Side-chain edits to a nanobody directed at a PemK/MazF family toxin

The starting design was a nanobody (VHH) of 118 residues, modelled against a type II toxin-antitoxin system PemK/MazF family toxin from Euryarchaeota. All structures and changes in binding described here were predicted by computation, and none was measured.

Target sequence: MPKQGEIWTAPFPYFDDRGKLTFKIRPTLIVSNDEFNDNALDVIICQISRFEYERILKLPSKMRSKIKIITNNDLDPNTSGKLRNISIIKPYKLFSISKDKLNNYKFIGKLKPKAMSEISLVLKEVFQTENISSQDTP

Starting nanobody: QVQLQESGGGLVQAGGSLRLSCAASGTTSGIVAVGWYRQAPGKERELVAGILSDGKTNYADSVKSRFTISRDNAKNTVYLQMNSLKPEDTAVYYCAALVIRDPGTLYWGQGTQVTVSS

This is the structural model for those sequences.
């Protein structure tokens, strides 16, 4: 049921002031592909955060190049929901959540295919799923 | 590619006002954020004010209530209105743009000198 590129509210982990692991309800993007989503008990999500200028600028340039900045222009126009803020996706901040648990939360919308493809490309780069010297292809 | 040009700097007496302009040219449609920074001699460059493409603004505590950032979309220009200027506001002021498709690269202007005399 949940599909790649869909945005759902979901509990996402963080460490509080005392260093304790806790969860907040956040917009999240389903990044696992649909073959995985259809066959597994879980889906893989990443957090969508509000764009905060000073926090983004504190990232090293190399890490800033790994984030995706998302506006409502990146959402499928047939979705009923909208993002309230210019948002960022850090594709490398991943969490697994069961489909049963996710179904207790709200569907917000879906990314356009181009936006989702760009995020998938960042994931491939971070995990090095292809040889860096792929110039050897036939 | 984005080019930024600052203007409006100069010499002003303490208590006075200046308005800085940051004119953007080139491929400006992807600009998601513009910030004003300043750098005094011997100091680190610091963010003074920022404005996002949705209009939301942010200010450093040291300039809050005295400086106002605004945007004219028709002119592709961001302004920094600086009121109640103090000698400690003396610095080179830079604007910088963050582009939605290239967040790893920050595009900088050349800077404009602001000097506040006591």
């Amino acid at each position: 049921m949940p599909k790649q590129g869909e945005i759902w509210t979901a509990p996402f982990p963080y460490f509080d002031d005392r260093g304790k692991l806790t969860f907040k309800i956040r917009p999240t993007l389903i990044v696992s592909n649909d073959e995985f989503n259809d066959n597994a008990l879980d889906v893989i999500i990443c957090q969508i955060s509000r764009f905060e200028y000073e926090r983004i600028l504190k990232l090293p340039s190399k890490m800033r190049s790994k984030i995706k900045i998302i506006t409502n222009n990146d959402l499928d126009p047939n979705t009923s929901g909208k993002l309230r803020n210019i948002s960022i996706i850090k594709p490398y901040k991943l969490f697994s959540i069961s489909k049963d648990k996710l179904n207790n939360y709200k569907f917000i919308g879906k990314l356009k295919p181009k936006a989702m493809s760009e995020i998938s490309l960042v994931l491939k780069e971070v995990f090095q799923t292809e040889n860096i010297s792929s110039q050897d292809t036939p | 590619q984005v080019q930024l040009q600052e203007s409006g700097g100069g010499l002003v007496q303490a208590g006075g006002s200046l308005r800085l302009s940051c004119a953007a040219s080139g491929t400006t449609s992807g600009i998601v954020a513009v910030g004003w920074y300043r750098q005094a001699p011997g100091k680190e460059r610091e963010l003074v004010a920022g404005i996002l493409s949705d209009g939301k603004t942010n200010y450093a505590d040291s300039v809050k209530s005295r400086f106002t950032i605004s945007r004219d979309n028709a002119k592709n220009t961001v302004y920094l209105q600086m009121n109640s200027l103090k000698p400690e506001d003396t610095a080179v002021y830079y604007c910088a743009a963050l582009v939605i498709r290239d967040p790893g690269t920050l595009y900088w202007g050349q800077g404009t000198q602001v000097t506040v005399s006591s």

Residues are numbered sequentially along each chain, without an antibody numbering scheme. At the outset, the nanobody's Ala33 (CDR1) and Leu52 (CDR2) lay against target Phe51, in a loop, and Tyr53, in a helix. Binder Leu98 met the same phenylalanine, while framework Leu47 met target Tyr53 and Glu54. CDR3 extended over target Leu57, Ile67 and Ile69 and formed backbone hydrogen bonds with target Ser61 and Arg64. Each design was built on, and compared with, the best sequence up to that point, called the parent sequence.

1. Editing Ile100 to Ser in CDR3 was predicted to be neutral. Both side chains rested against Ile69 in a target strand, suggesting that this contact did not need a large hydrophobic partner. Elsewhere, binder Val32 lost contact with target Ile86, and binder Arg101 came near the similarly charged target Lys114. The parent sequence was retained.

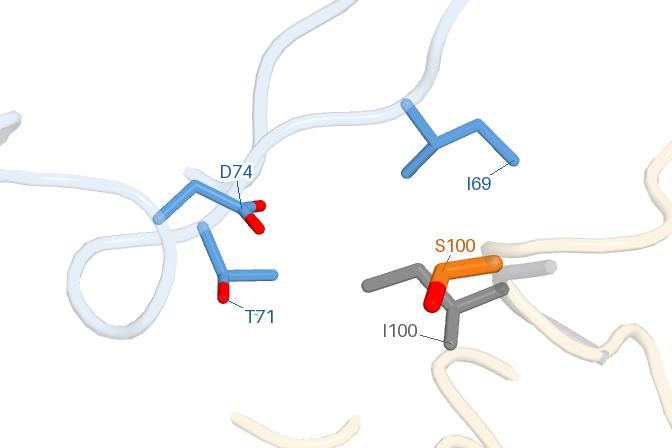
Ile100 to Ser near target Ile69, Thr71 and Asp74, with the old side chain in gray, the new one in orange and target residues in blue. Throughout, dashed lines are the polar contacts of just the one model drawn; the description keeps to bonds found in a majority of the models.

2. Ser53 to Gly in CDR2, together with Leu106 to Phe in CDR3, was predicted to be severely damaging. The serine had only grazed target Ile86, whereas the leucine had sat against the helical target Leu57. The variant could not be placed reliably on the target and was discarded. A more flexible CDR2 or a crowded aromatic ring could have been responsible.

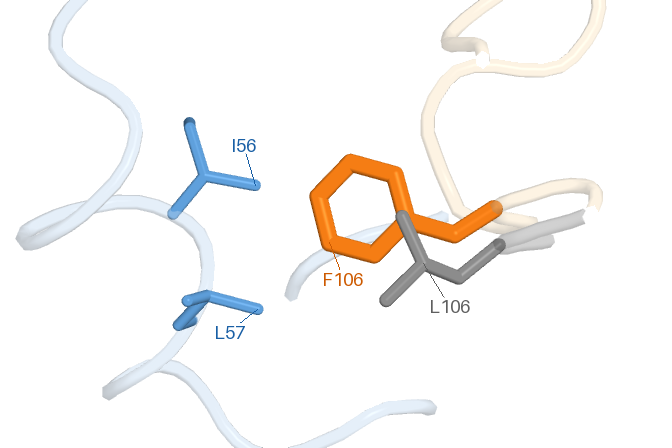
Leu106 to Phe beside target Ile56 and Leu57.

3. The CDR3 edit Gly104 to Pro was predicted to be highly deleterious. The glycine backbone had hydrogen-bonded to target Ser61 and Arg64, and no dependable binding arrangement emerged without it. Proline lacks an amide hydrogen and restricts the backbone, which may not have suited the loop in this sequence. The edit was not kept.

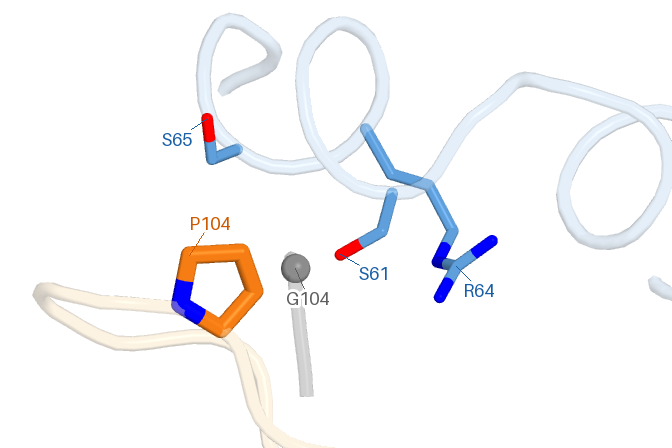
Gly104 to Pro, laid onto the earlier design's pose, with target Ser61, Arg64 and Ser65.

4. Val34 to Thr in CDR1 and Ile100 to Val in CDR3 were together predicted to be tolerated, with no real gain. Position 34 remained at the fringe of target Tyr53, and the shorter valine still reached target Ile69. Both edits preserved a beta-branched shape, which plausibly explained the lack of change. The parent sequence stood.

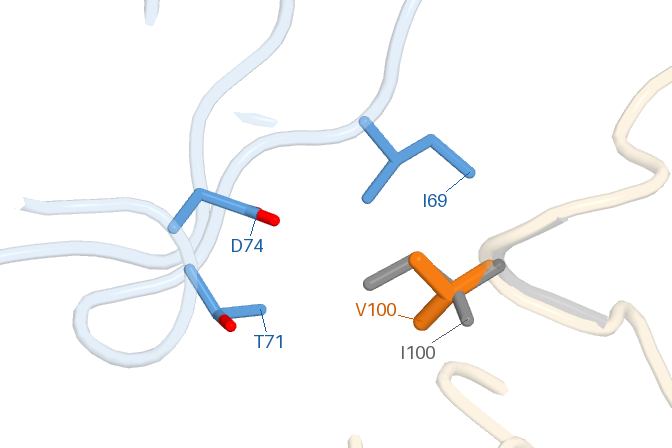
Ile100 to Val with target Ile69, Thr71 and Asp74.

5. Two CDR3 edits, Ile100 to Tyr and Pro103 to Glu, were predicted to be very damaging in combination. The isoleucine had contacted target Ile69, and the proline had lain against target Arg64 and Ile67 while its backbone bonded to the arginine. The modelled complex became unreliable, and the design was dropped. Added bulk at 100 and lost rigidity at 103 were both possible causes.

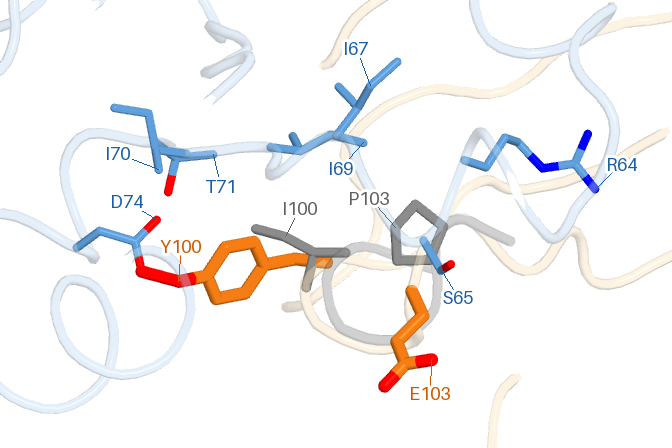
Ile100 to Tyr and Pro103 to Glu among target Arg64, Ser65, Ile67, Ile69, Ile70, Thr71 and Asp74.

6. Arg101 to Asp with Leu106 to Ile, both in CDR3, was predicted to be beneficial. The arginine had lacked a steady partner, and the aspartate lightly touched target Lys68; a negative charge may have been better suited to a region containing this lysine and target Lys114. Binder Ile106 kept the contact with target Leu57 and also reached Arg64. In addition, binder Tyr37 met target Tyr53, and binder Lys56 hydrogen-bonded to target Asn85 and the backbone of Arg84. Both edits entered the parent sequence, their separate contributions unknown.

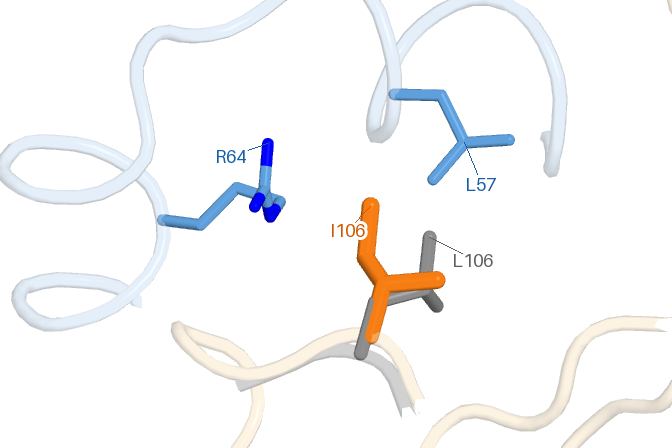
Leu106 to Ile with target Leu57 and Arg64.

7. On this updated parent sequence, Gly104 to Pro was again predicted to be strongly deleterious. The glycine's backbone bonds to target Ser61 and Arg64 gave way to a complex that could not be modelled with confidence. The edits at 101 and 106 had evidently not prepared the loop for proline, and glycine stayed.

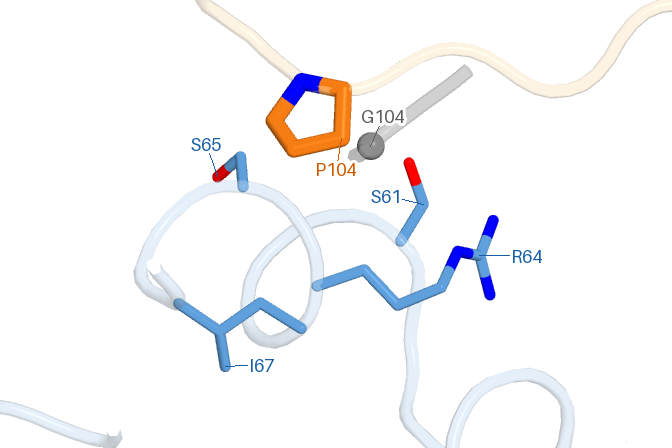
Gly104 to Pro, overlaid on the earlier design's pose, near target Ser61, Arg64, Ser65 and Ile67.

8. For Ala33 to Gly in CDR1, the predicted effect was severely damaging. The alanine methyl group had rested against target Phe51 and Tyr53, and its removal left no credible placement of the binder. This suggested a need for nonpolar contact with the aromatic pair, although glycine might also have loosened the backbone. The design was set aside.

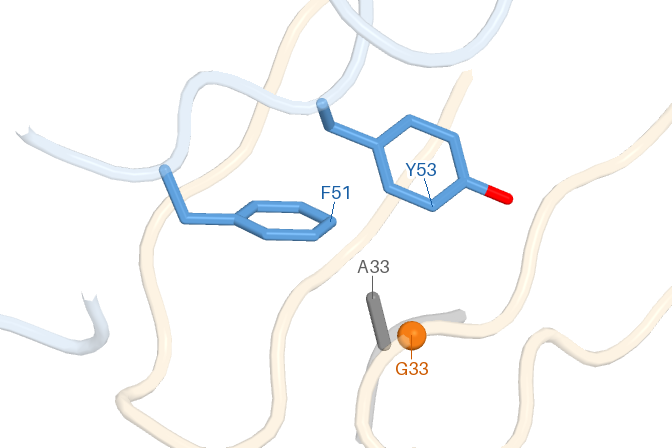
Ala33 to Gly beside target Phe51 and Tyr53.

9. Val34 to Ile in CDR1 and Leu98 to Ile in CDR3 were jointly predicted to be advantageous. Position 34 still only brushed target Tyr53. At 98, leucine had contacted target Phe51 and Tyr53, whereas isoleucine lay along the target helix against Tyr53, Ile56 and Leu57. Its different branching may have fitted this hydrophobic face better, though neither edit was tested alone. Both were carried forward.

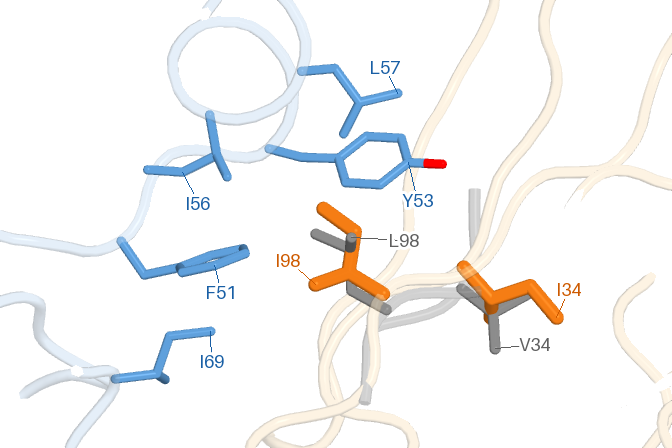
Leu98 to Ile and Val34 to Ile with target Phe51, Tyr53, Ile56, Leu57 and Ile69.

10. Changing Gly104 to Tyr was predicted to be highly damaging. Where glycine had made backbone bonds to target Ser61 and Arg64, the tyrosine variant found no trustworthy position. A broad, rigid ring may have been hard to accommodate so close to the target, and the parent sequence was unchanged.

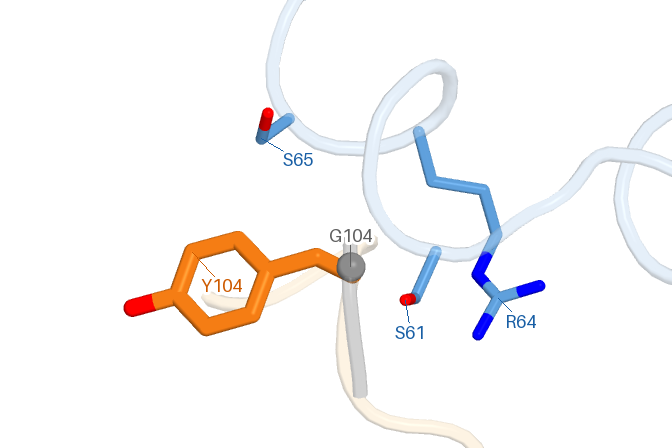
Gly104 to Tyr near target Ser61, Arg64 and Ser65.

11. Changing Gly104 to Arg was predicted to be beneficial. The backbone bond to target Arg64 survived, while the one to Ser61 was replaced by contact with target Ser61 and Ser65. The position could therefore hold a large side chain, perhaps because arginine can bend along a surface as tyrosine cannot. No salt bridge appeared to suggest a role for its charge. This design became the parent sequence.

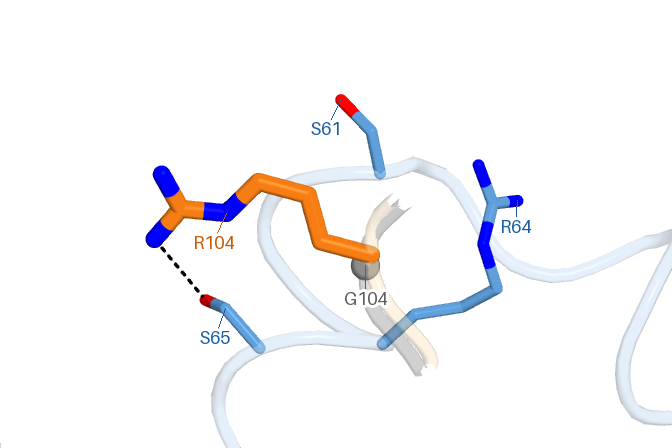
Gly104 to Arg near target Ser61, Arg64 and Ser65.

12. The next design combined Ala33 to Phe in CDR1, Asn58 to Asp in CDR2, and Ile100 to Ser and Arg104 to Pro in CDR3, and was predicted to be advantageous. Phe33 offered a larger nonpolar surface to target Phe51 and Tyr53. Asp58 lay against that tyrosine and hydrogen-bonded to it, where asparagine had scarcely reached it, and Ser100 maintained contact with target Ile69. Pro104 kept the backbone bond to target Arg64 and exchanged contacts with target Ser61 and Ser65 for Arg64, Ile67 and Ile69. Binder Pro103 now met target Ser65, and binder Asp102 approached the like-charged target Glu118. Target Tyr53 lost its backbone bonds from binder Gly35 and Ala96 and its contact with binder Tyr37. All four edits were adopted, and none could be credited individually. Proline's acceptance, after its earlier failures, presumably depended on the changed surrounding sequence.

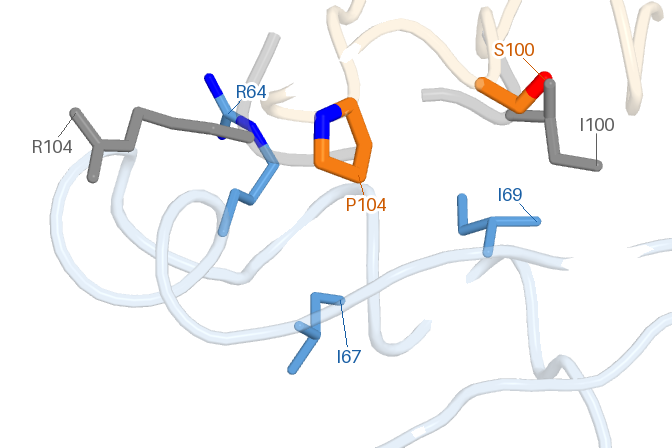
Arg104 to Pro and Ile100 to Ser, with the old binder laid onto the new pose, near target Arg64, Ile67 and Ile69.

13. Pro104 to Ser was predicted to be strongly deleterious. Serine formed backbone bonds to target Ser61 and Arg64 and lay against Arg64 and Ser65, but gave up target Ile67 and Ile69. Binder Pro103 shifted from target Ser65 to Ile69, binder Leu47 left target Glu54, and binder Asp102 moved away from target Glu118. In this setting, proline's rigidity and hydrophobic contacts apparently outweighed the regained hydrogen bond, and it was retained.

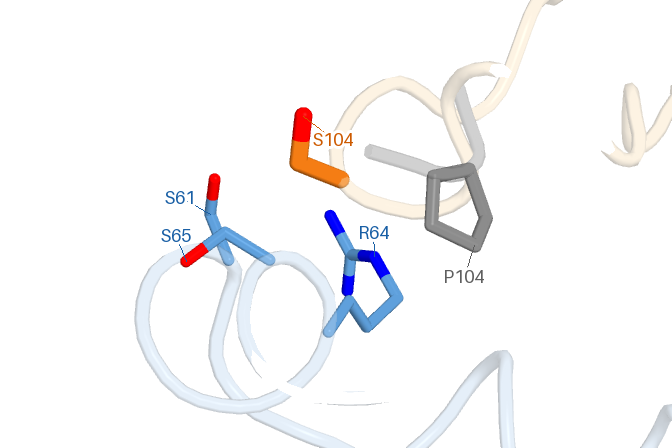
Pro104 to Ser, with the old binder laid onto the new pose, near target Ser61, Arg64 and Ser65.

14. Taken together, Phe33 to Tyr, Asp58 to Arg, Ile98 to Leu and Asp102 to Gly, spanning the three CDRs, were predicted to be very damaging. Tyr33 kept the contacts with target Phe51 and Tyr53. Arg58 gained a salt bridge to target Glu54 but lost the hydrogen bond to Tyr53. Leu98 still touched target Phe51 and Ile56 but traded Tyr53 and Leu57 for Ile69. Gly102 removed the charge beside target Glu118, only skimming that residue and Lys68. Binder Ser100 gained a backbone bond to target Lys68, while binder Val32 lost target Phe51. A weakened hold around target Tyr53 was a plausible but unisolated cause, and the design was rejected.

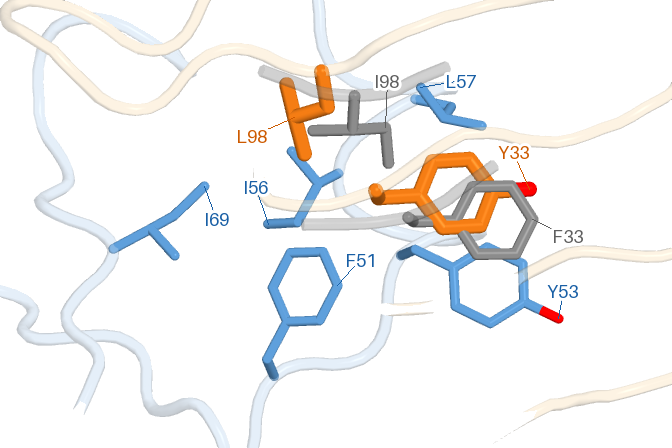
Ile98 to Leu and Phe33 to Tyr with target Phe51, Tyr53, Ile56, Leu57 and Ile69.

15. The pairing of Ser53 to Glu in CDR2 with Ile106 to Trp in CDR3 was predicted to be deleterious. Glutamate contacted target Thr71, where serine had brushed Ile86. Tryptophan kept target Leu57 and gained Ile56 but lost Arg64, which binder Pro103 now touched. These contacts did not clearly explain the decline, and neither edit was kept.

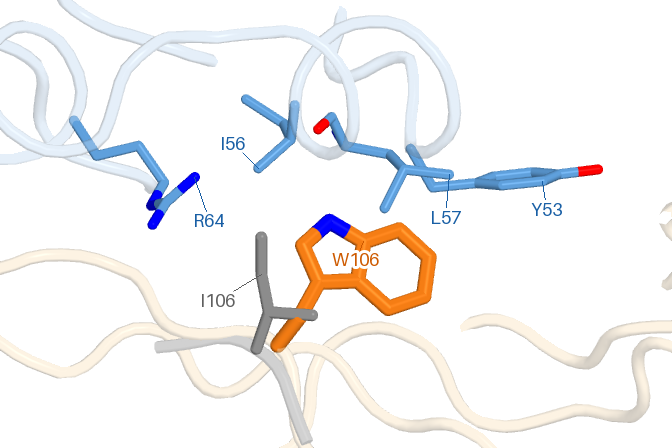
Ile106 to Trp with target Tyr53, Ile56, Leu57 and Arg64.

16. Phe33 to Asp was predicted to be severely deleterious. The ring had rested on target Phe51 and Tyr53, and with a carboxylate in its place the binder's position was uncertain. As with glycine at this site, loss of nonpolar contact was a likely cause, here compounded by the cost of burying a charge. Phenylalanine remained.

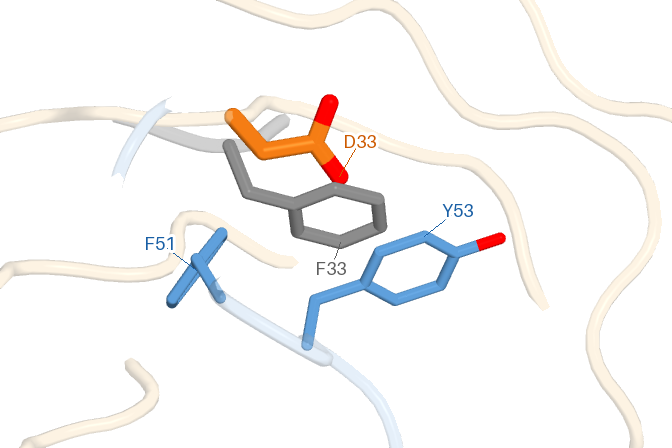
Phe33 to Asp, laid onto the earlier design's pose, beside target Phe51 and Tyr53.

17. Asp102 to Gly, made alone, was predicted to be advantageous. The aspartate had pressed against the negatively charged target Glu118, whereas glycine made only slight contact with it and with target Lys68, probably relieving repulsion. Binder Ser100 gained a backbone bond to target Lys68, and binder Tyr37 replaced Leu47 against target Glu54, adding a hydrogen bond. The edit was kept, and its benefit suggested that the loss in design 14 had arisen from the accompanying edits.

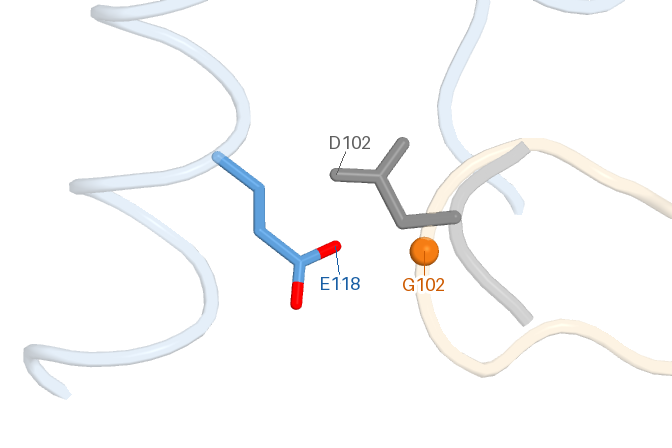
Asp102 to Gly beside target Glu118.

Design 17 was the best overall, with a confidently modelled interface and predicted binding far better than that of the starting design. It differed from the start in carrying Phe33, Ile34, Asp58, Ile98, Ser100, Asp101, Gly102, Pro104 and Ile106.

Final nanobody: QVQLQESGGGLVQAGGSLRLSCAASGTTSGIVFIGWYRQAPGKERELVAGILSDGKTDYADSVKSRFTISRDNAKNTVYLQMNSLKPEDTAVYYCAAIVSDGPPTIYWGQGTQVTVSS

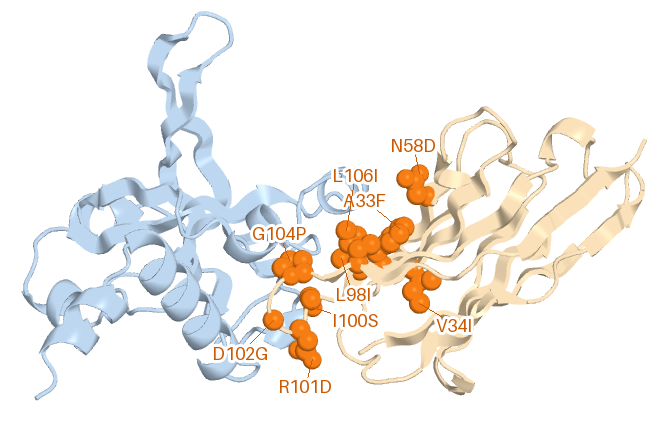
The whole final complex, with the target in pale blue, the binder in pale orange and side chains that differ from the start as orange spheres.

The predictions favored a binder that covered target Phe51, Tyr53, Ile56 and Leu57 with nonpolar side chains: phenylalanine at 33, leucine at 52 and isoleucine at 98 and 106. Polar partners bordered this patch, with binder Asp58 bonding to target Tyr53 and binder Tyr37 to target Glu54. Along target Arg64 to Ile69, the favored CDR3 made backbone hydrogen bonds and presented prolines at 103 and 104, although proline at 104 succeeded only alongside other edits. Position 100 accepted isoleucine, valine or serine. The preferred charges complemented the target, with binder Asp101 forming a salt bridge to target Lys114 and an uncharged glycine at 102 near target Glu118. The predictions argued against glycine or aspartate at 33, tyrosine or serine at 104 in the settings tested, and aspartate at 102. Aromatic residues at 100 and 106 also appeared only in poorer designs, but always with a second edit, so the case against them was weaker.